Mutations in a minibinder designed against bacterial polynucleotide kinase

The target is a bacterial polynucleotide kinase, possibly a single domain of the enzyme. Its site spans a helix bearing charged and hydrophobic side chains, together with neighbouring strands and loops. The structures and outcomes described here come from computational modelling and have not been verified by experiment.

Target sequence: MDGWIGVDLDGTLAHLGGYKGMDFIGSPITVMVNRVKRWLELGIRVKILTARVADDPDGHNKKVIEAYLKQHVGQVLEITCQKDMNMFELWDDRCVQVVKNTGLRVGEERRIHTREAAAR

Starting binder sequence: GKFANLSEEEFKKEFKKYKKKNKKKFKKAMENGELEKEDFGEFKTEEDFDKEYDHGYQTRIMMFNQ

Co-folded model of the target and the binder:
């Protein structure tokens, strides 16, 4: 099974109150942790998609995250800073969802149609 | 997880039972005011419960088609 859900760490799975170094990860966000656990129970592949491992040559940041996952999710998950063609869904607090093939934010297409109708 | 080795048809059958069982637990916890105690604290309504479980179902079904 190649498809996976990407889940951001800071601000999505773990509380984020400000940057406190790579050795600190905030408390778990219970709603999101429970959601991830349910996905894993169903056999859904989940990866942590995080900038924390983008420059991590000795793997230290990865190990800190793995310990966090074992403690709060109950298992180690794959951790990456890169998406690939098999990521079919992203959960991230810093995401703006766009309507496919339009460049519009979800919701903007309705306002544009309303403006065009009014201009007639 | 325990559904990982099932065929698509086996998964559909077993998920239906799984959702039904958990929905009964959710409804009872909701009636008794025990949602947080039973780890359902993020759900306020049956619609919340259904949306969450149906998303998981459709996600797992999509992966059989990869």
């Amino acid at each position: 099974m190649d498809g996976w859900i990407g889940v951001d760490l800071d601000g999505t799975l773990a509380h984020l109150g400000g940057y406190k170094g790579m050795d600190f990860i905030g408390s778990p966000i219970t709603v999101m942790v429970n959601r991830v656990k349910r996905w894993l129970e169903l056999g859904i592949r989940v990866k942590i998609l995080t900038a924390r491992v983008a420059d991590d040559p000795d793997g230290h940041n990865k190990k800190v995250i793995e310990a966090y996952l074992k403690q709060h999710v109950g298992q180690v998950l794959e951790i990456t800073c890169q998406k690939d063609m098999n990521m079919f869904e992203l959960w991230d607090d810093r995401c703006v969802q766009v309507v496919k093939n339009t460049g519009l934010r979800v919701g903007e297409e309705r306002r544009i149609h309303t403006r065009e109708a009014a201009a007639r | 997880g325990k559904f990982a080795n099932l065929s698509e048809e086996e998964f559909k059958k077993e998920f239906k039972k799984y959702k039904k069982k958990n929905k009964k637990k959710f409804k009872k916890a909701m009636e008794n005011g025990e949602l947080e105690k039973e780890d359902f604290g993020e759900f306020k309504t049956e619609e919340d419960f259904d949306k969450e479980y149906d998303h998981g179902y459709q996600t797992r079904i999509m992966m059989f088609n990869q």

In the starting binder, F3 in the opening loop and F15 and Y18 in the first helix gather around target L42. Binder E42, in the connecting loop, and E52 and Y53, in the second helix, face target R38. Further along, binder H55, T59, R60, M62 and M63 cover a patch that includes target W39, I44, F88 and E89. All mutations are in the binder. Each mutant is compared with the baseline, the best design up to that point, and its mutations are carried forward only if it becomes the new baseline.

The mutant F11->L, E52->D, M62->L is predicted to diminish binding greatly. D52 keeps the salt bridges to target R35 and R38 but no longer lies against their side chains, suggesting that glutamate's length matters alongside its charge. L11 loses a faint contact with target L42, while L62 still meets target F88.

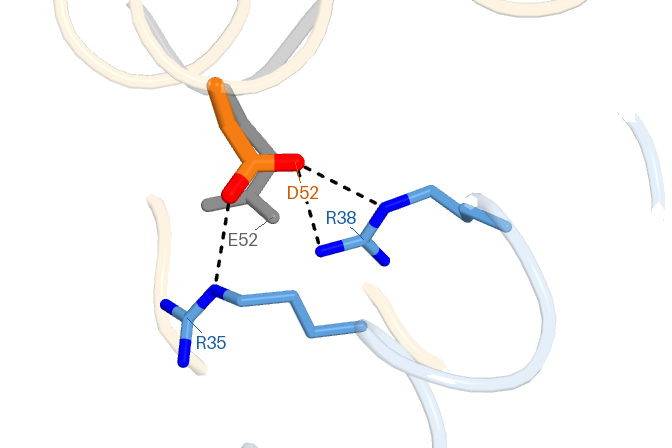
E52->D beside target R35 and R38, with the old side chain in gray, the new one in orange and target residues in blue. Dashes in these pictures mark polar contacts in a single prediction; only those that persist from model to model count as bonds in the text.

Combining F3->W, E52->Q and T59->V is predicted to diminish binding. Neutral Q52 hydrogen-bonds to target R35 but gives up both salt bridges, a plausible cost that a new hydrogen bond from W3 to the target E41 backbone may not offset. V59 reaches the same target residues as threonine: I5, I44 and F88.

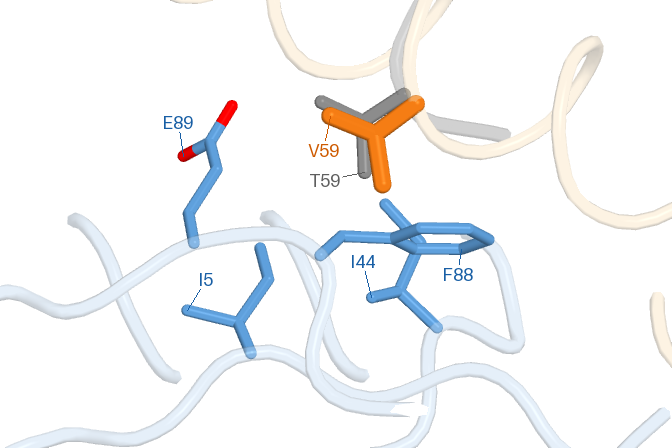
T59->V with target I5, I44, F88 and E89.

With T59->M and M62->K, the model predicts a boost in binding. The long, flexible M59 retains target I5, I44 and F88 and extends to target E89, perhaps filling this patch more fully. K62 still rests against target F88, and its charge may suit the nearby acid, although no salt bridge appears. Either mutation could be responsible, and the mutant becomes the baseline.

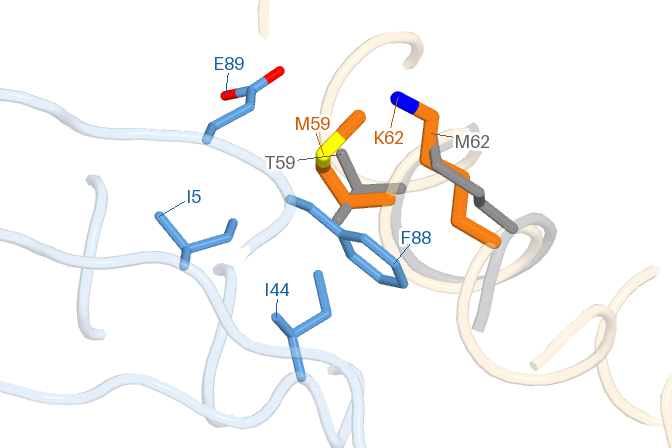
T59->M and M62->K with target I5, I44, F88 and E89.

The mutations E38->S, G41->A and F64->M are together predicted to boost binding. M64, in the second helix, meets target M1, where phenylalanine made no lasting contact. Loop positions 38 and 41 have no stable target contact before or after, so any effect of theirs is probably indirect. Elsewhere, binder F11 settles against target L42 and binder E42 hydrogen-bonds to target N34, while binder M59 leaves target I44. All three mutations enter the baseline.

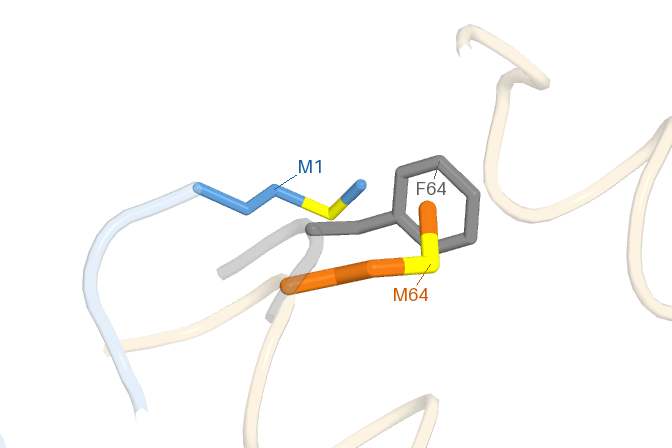
F64->M beside target M1.

For Y18->Q, E52->D and Q66->Y, the prediction is greatly diminished binding. Q18 only grazes target E41 and L42, losing tyrosine's hydrogen bond to the former and its hydrophobic contact with the latter. D52 again keeps its salt bridges without the close packing. At the binder's C terminus, Y66 gains target F88 but drops a hydrogen bond to the target M85 backbone.

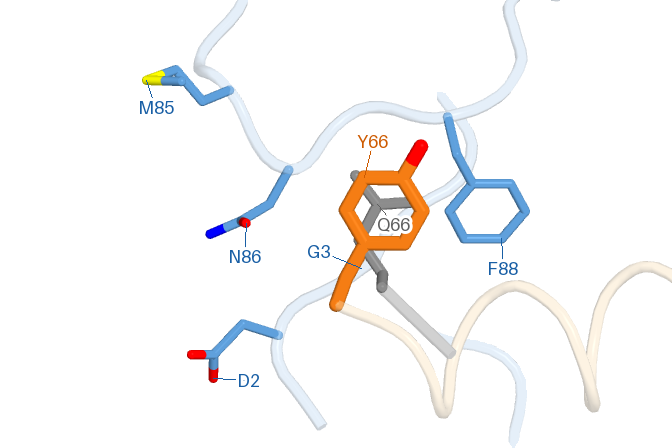
Q66->Y with target D2, G3, M85, N86 and F88.

A mutant carrying F3->Y, R60->I and M63->F is expected to diminish binding sharply. I60 stays against target I44, but its side chain cannot replace arginine's hydrogen bond to the target L42 backbone. Y3 loses target E41, and F63 exchanges target R45 for target W4. The rigid ring may also disturb its neighbours, since binder M59 loses target F88.

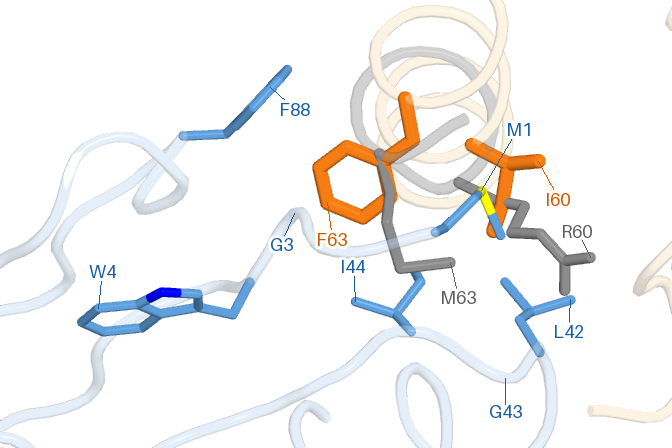
M63->F and R60->I with target M1, G3, W4, L42, G43, I44 and F88.

Together, F11->Y, E42->A and E52->K are predicted to diminish binding severely. The model cannot place this binder reliably, so its new contacts are unknown. In the baseline, F11 touches target L42 and both glutamates pair with target R38. Removing one acid and reversing the other's charge would be expected to turn attraction to the target's arginines into repulsion.

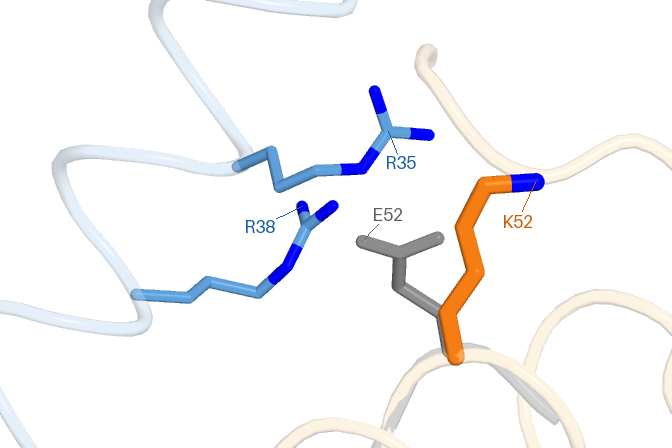
E52->K near target R35 and R38, with the mutant overlaid on the baseline's pose.

Introducing F43->L, Y53->F and K62->R is predicted to diminish binding. R62 adds a salt bridge to target E89 and a hydrogen bond to the target F88 backbone, and F53 still lies against target R38. The visible losses are small: loop position 43 no longer brushes target R38, and binder M63 leaves target M1. The contacts do not readily explain this outcome.

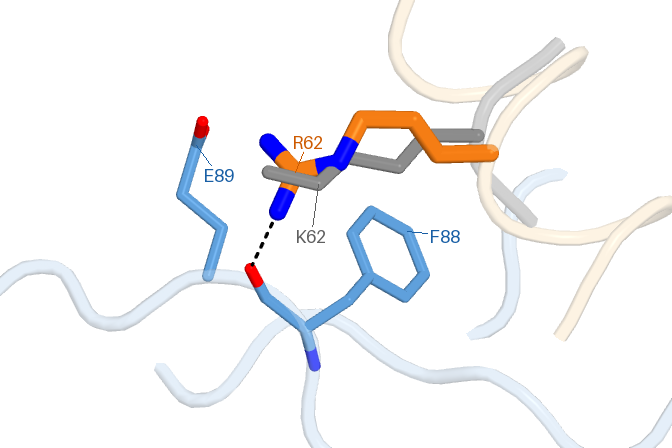
K62->R with target F88 and E89.

The set Y18->V, E42->Q, F43->Y is predicted to diminish binding substantially. Q42 keeps target V31 but loses the salt bridge to target R38 and the hydrogen bond to target N34. V18 is short and nonpolar, so it neither reaches target L42 nor hydrogen-bonds to target E41. Y43 skims target R38 as phenylalanine did, making the other two mutations the likelier causes.

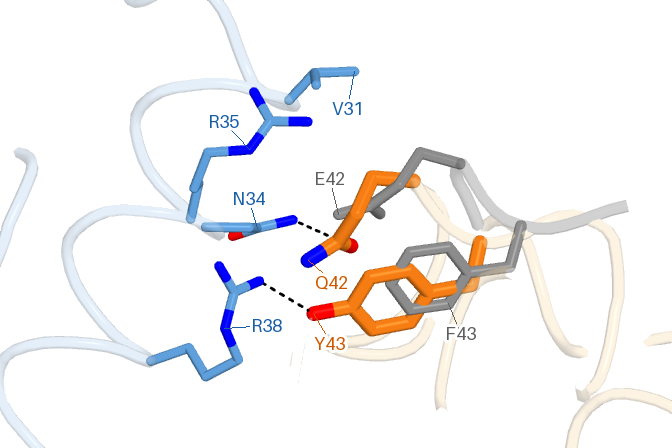
E42->Q and F43->Y with target V31, N34, R35 and R38.

Pairing E42->S with H55->K also diminishes predicted binding. Like glutamine, S42 holds on to target V31 alone. K55 keeps target W91 but loses histidine's contact with target W39 and its hydrogen bond to target E89. A compact ring may fit beside these tryptophans better than a flexible chain, even one whose charge complements the nearby acid.

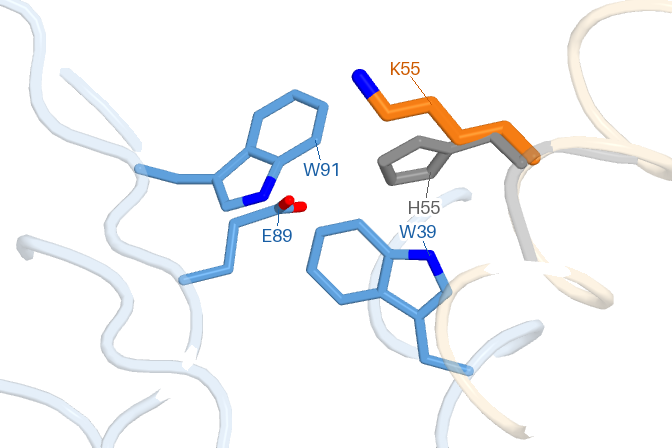
H55->K with target W39, E89 and W91.

When F3->I is combined with Y53->G, predicted binding is greatly diminished. G53 has no side chain to lay against target R38, and glycine also tends to destabilize helices. I3 retains target L42 but not target E41. Binder M64 also loses target M1, hinting at a shift further along the second helix.

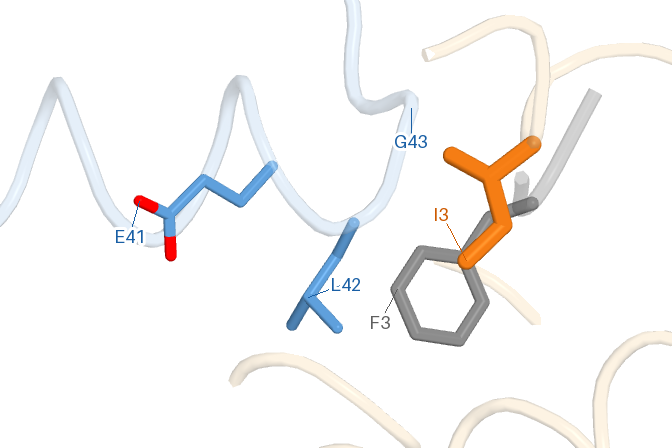
F3->I with target E41, L42 and G43.

The mutant R60->F, K62->R, M63->F is predicted to diminish binding markedly. F60 touches target L42 and I44 but, like isoleucine, lacks the hydrogen bond to the target L42 backbone. R62 again pairs with target E89, and F63 adds target G43. Both mutants that replace R60 also contain F63, so the lost hydrogen bond cannot be separated from possible crowding by that ring.

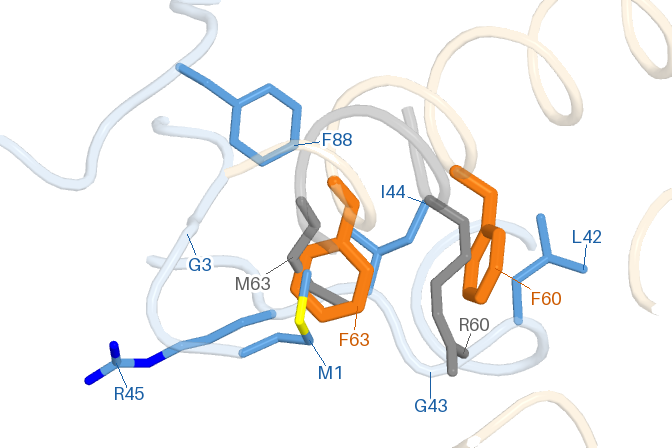
M63->F and R60->F with target M1, G3, L42, G43, I44, R45 and F88.

Y18->W with D39->E leaves predicted binding essentially unchanged. Tryptophan preserves the hydrogen bond to target E41 and the contact with target L42, and also lies against target E41, so it appears a workable substitute for tyrosine. Loop residue E39, like aspartate, only skims target N34 and R38. Binder E42 loses its hydrogen bond to target N34, and the baseline stays as it is.

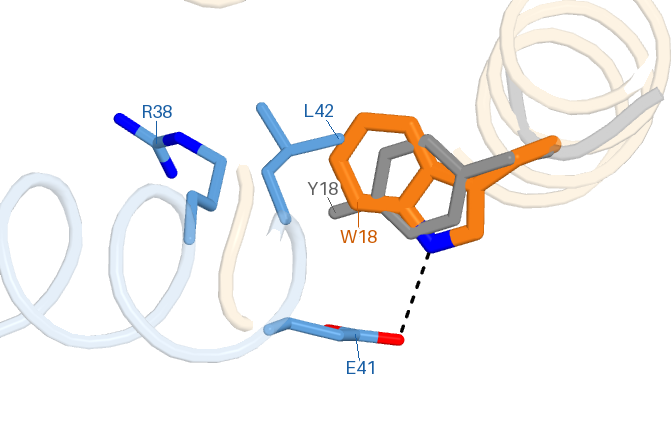
Y18->W with target R38, E41 and L42.

The combination Y18->W, D39->E, M63->I is predicted to boost binding. It differs from the preceding mutant only by M63->I, which therefore accounts for the gain in this background. I63 keeps target M1, G3 and F88 but gives up target I44 and R45. Meanwhile, binder R60 reaches target M1, binder Q66 reaches target F88, and E39 forms a backbone hydrogen bond with target N34. The compact isoleucine may let its neighbours settle more favorably. All three mutations join the baseline.

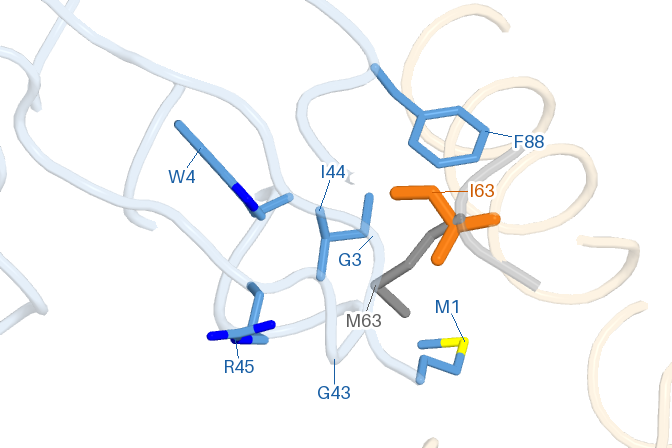
M63->I with target M1, G3, W4, G43, I44, R45 and F88.

For G1->S, S7->N and G56->A, the model predicts no appreciable change in binding. S1 adds a hydrogen bond to the target E41 backbone, which may be worth little at a mobile chain end. Loop position 7 still has no lasting target contact, and A56, in the second helix, approaches target W39, L42 and I44 as lightly as glycine did. These mutations are not kept.

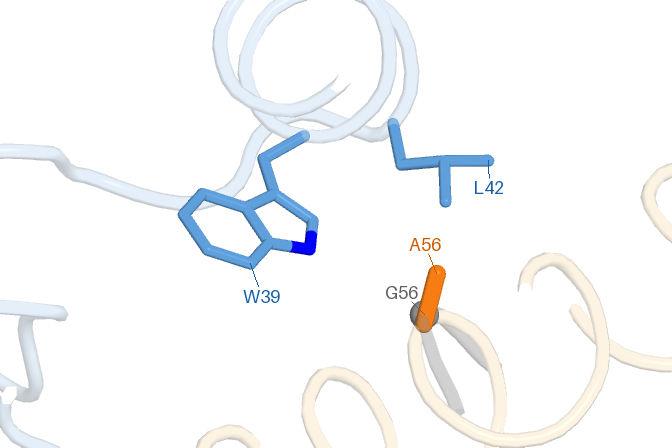
G56->A with target W39 and L42.

Making F3->M, Y53->F and M59->P is predicted to diminish binding greatly. P59 keeps target F88 but loses target I5 and E89. Proline also lacks a backbone NH and may distort the second helix. M3 loses target E41, and although F53 stays against target R38, the neighbouring binder E52 no longer packs closely with that arginine.

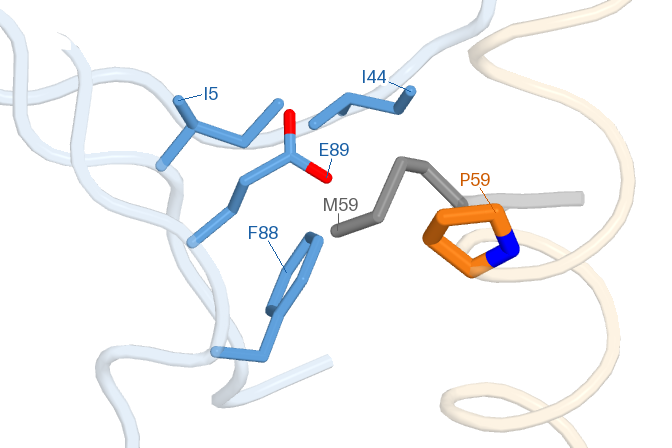
M59->P with target I5, I44, F88 and E89.

With G56->M, M59->I and K62->M, predicted binding is diminished. M56 makes firm contact with target R38, W39 and L42, but binder E52 loses its packing with target R35 and R38, and binder H55 leaves target W39. The added bulk may be displacing useful neighbours. I59 also loses target F88, which M62 touches as lysine did.

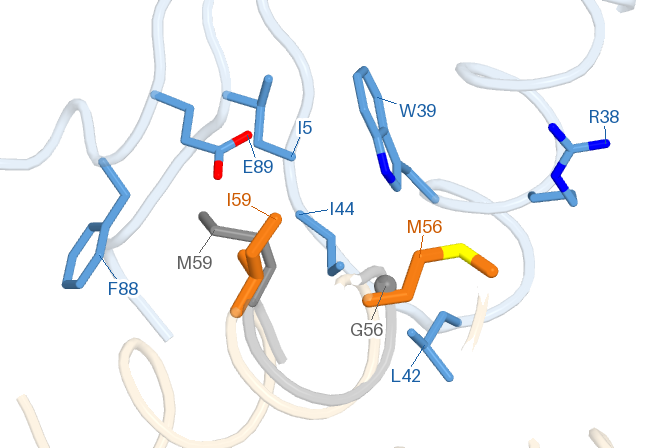
M59->I and G56->M with target I5, R38, W39, L42, I44, F88 and E89.

The mutations E42->I, E52->W and Q66->F are predicted to diminish binding severely. No trustworthy bound arrangement emerges, so new contacts cannot be assigned. Q66 previously touched target F88, but the likelier cause is that hydrophobic side chains replace both glutamates facing the target's arginines, leaving those charges without their partners.

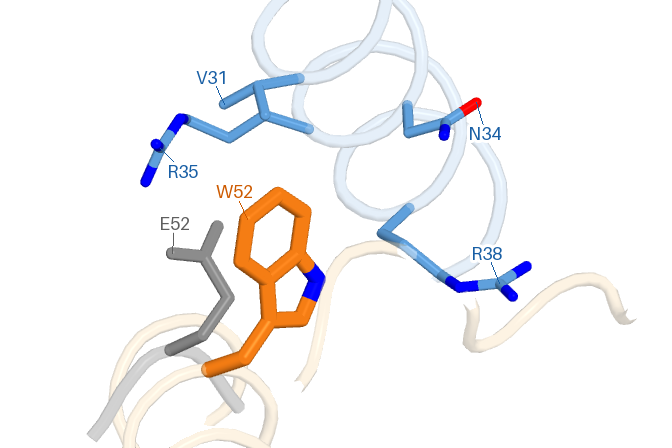
E52->W with target V31, N34, R35 and R38.

The best design overall carries Y18->W, E38->S, D39->E, G41->A, T59->M, M62->K, M63->I and F64->M. It is predicted to bind far better than the starting binder, and its interface is modelled with confidence.

Final binder sequence: GKFANLSEEEFKKEFKKWKKKNKKKFKKAMENGELEKSEFAEFKTEEDFDKEYDHGYQMRIKIMNQ

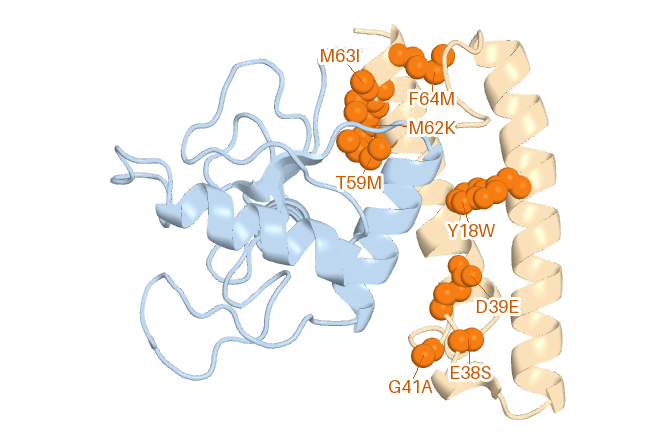
The final complex, with the target in pale blue, the binder in pale orange and side chains that differ from the start as orange spheres.

The predictions favor a binder that meets the target's arginines with glutamates, at position 42 for target R38 and position 52 for target R35 and R38, supported by tyrosine at 53. Around target E41 and L42, they favor phenylalanines at binder positions 3, 11 and 15, and an aromatic hydrogen-bond donor, tyrosine or tryptophan, at 18.

Along the second helix, the favored residues are histidine at 55 for target W39 and E89, glycine or alanine at 56, methionine at 59 for target I5, F88 and E89, and arginine at 60 for the target L42 backbone. Lysine at 62, isoleucine at 63 and methionine at 64 complete the cover of target F88 and M1.

The predictions argue against shortening, neutralizing or reversing the glutamates at 42 and 52, removing the ring at 18 or 53, adding bulk at 56, and placing proline at 59, a hydrophobic residue at 60 or phenylalanine at 63. Apart from M63->I, these preferences are inferred from modelled contacts and from mutations made in groups, so each is tentative on its own.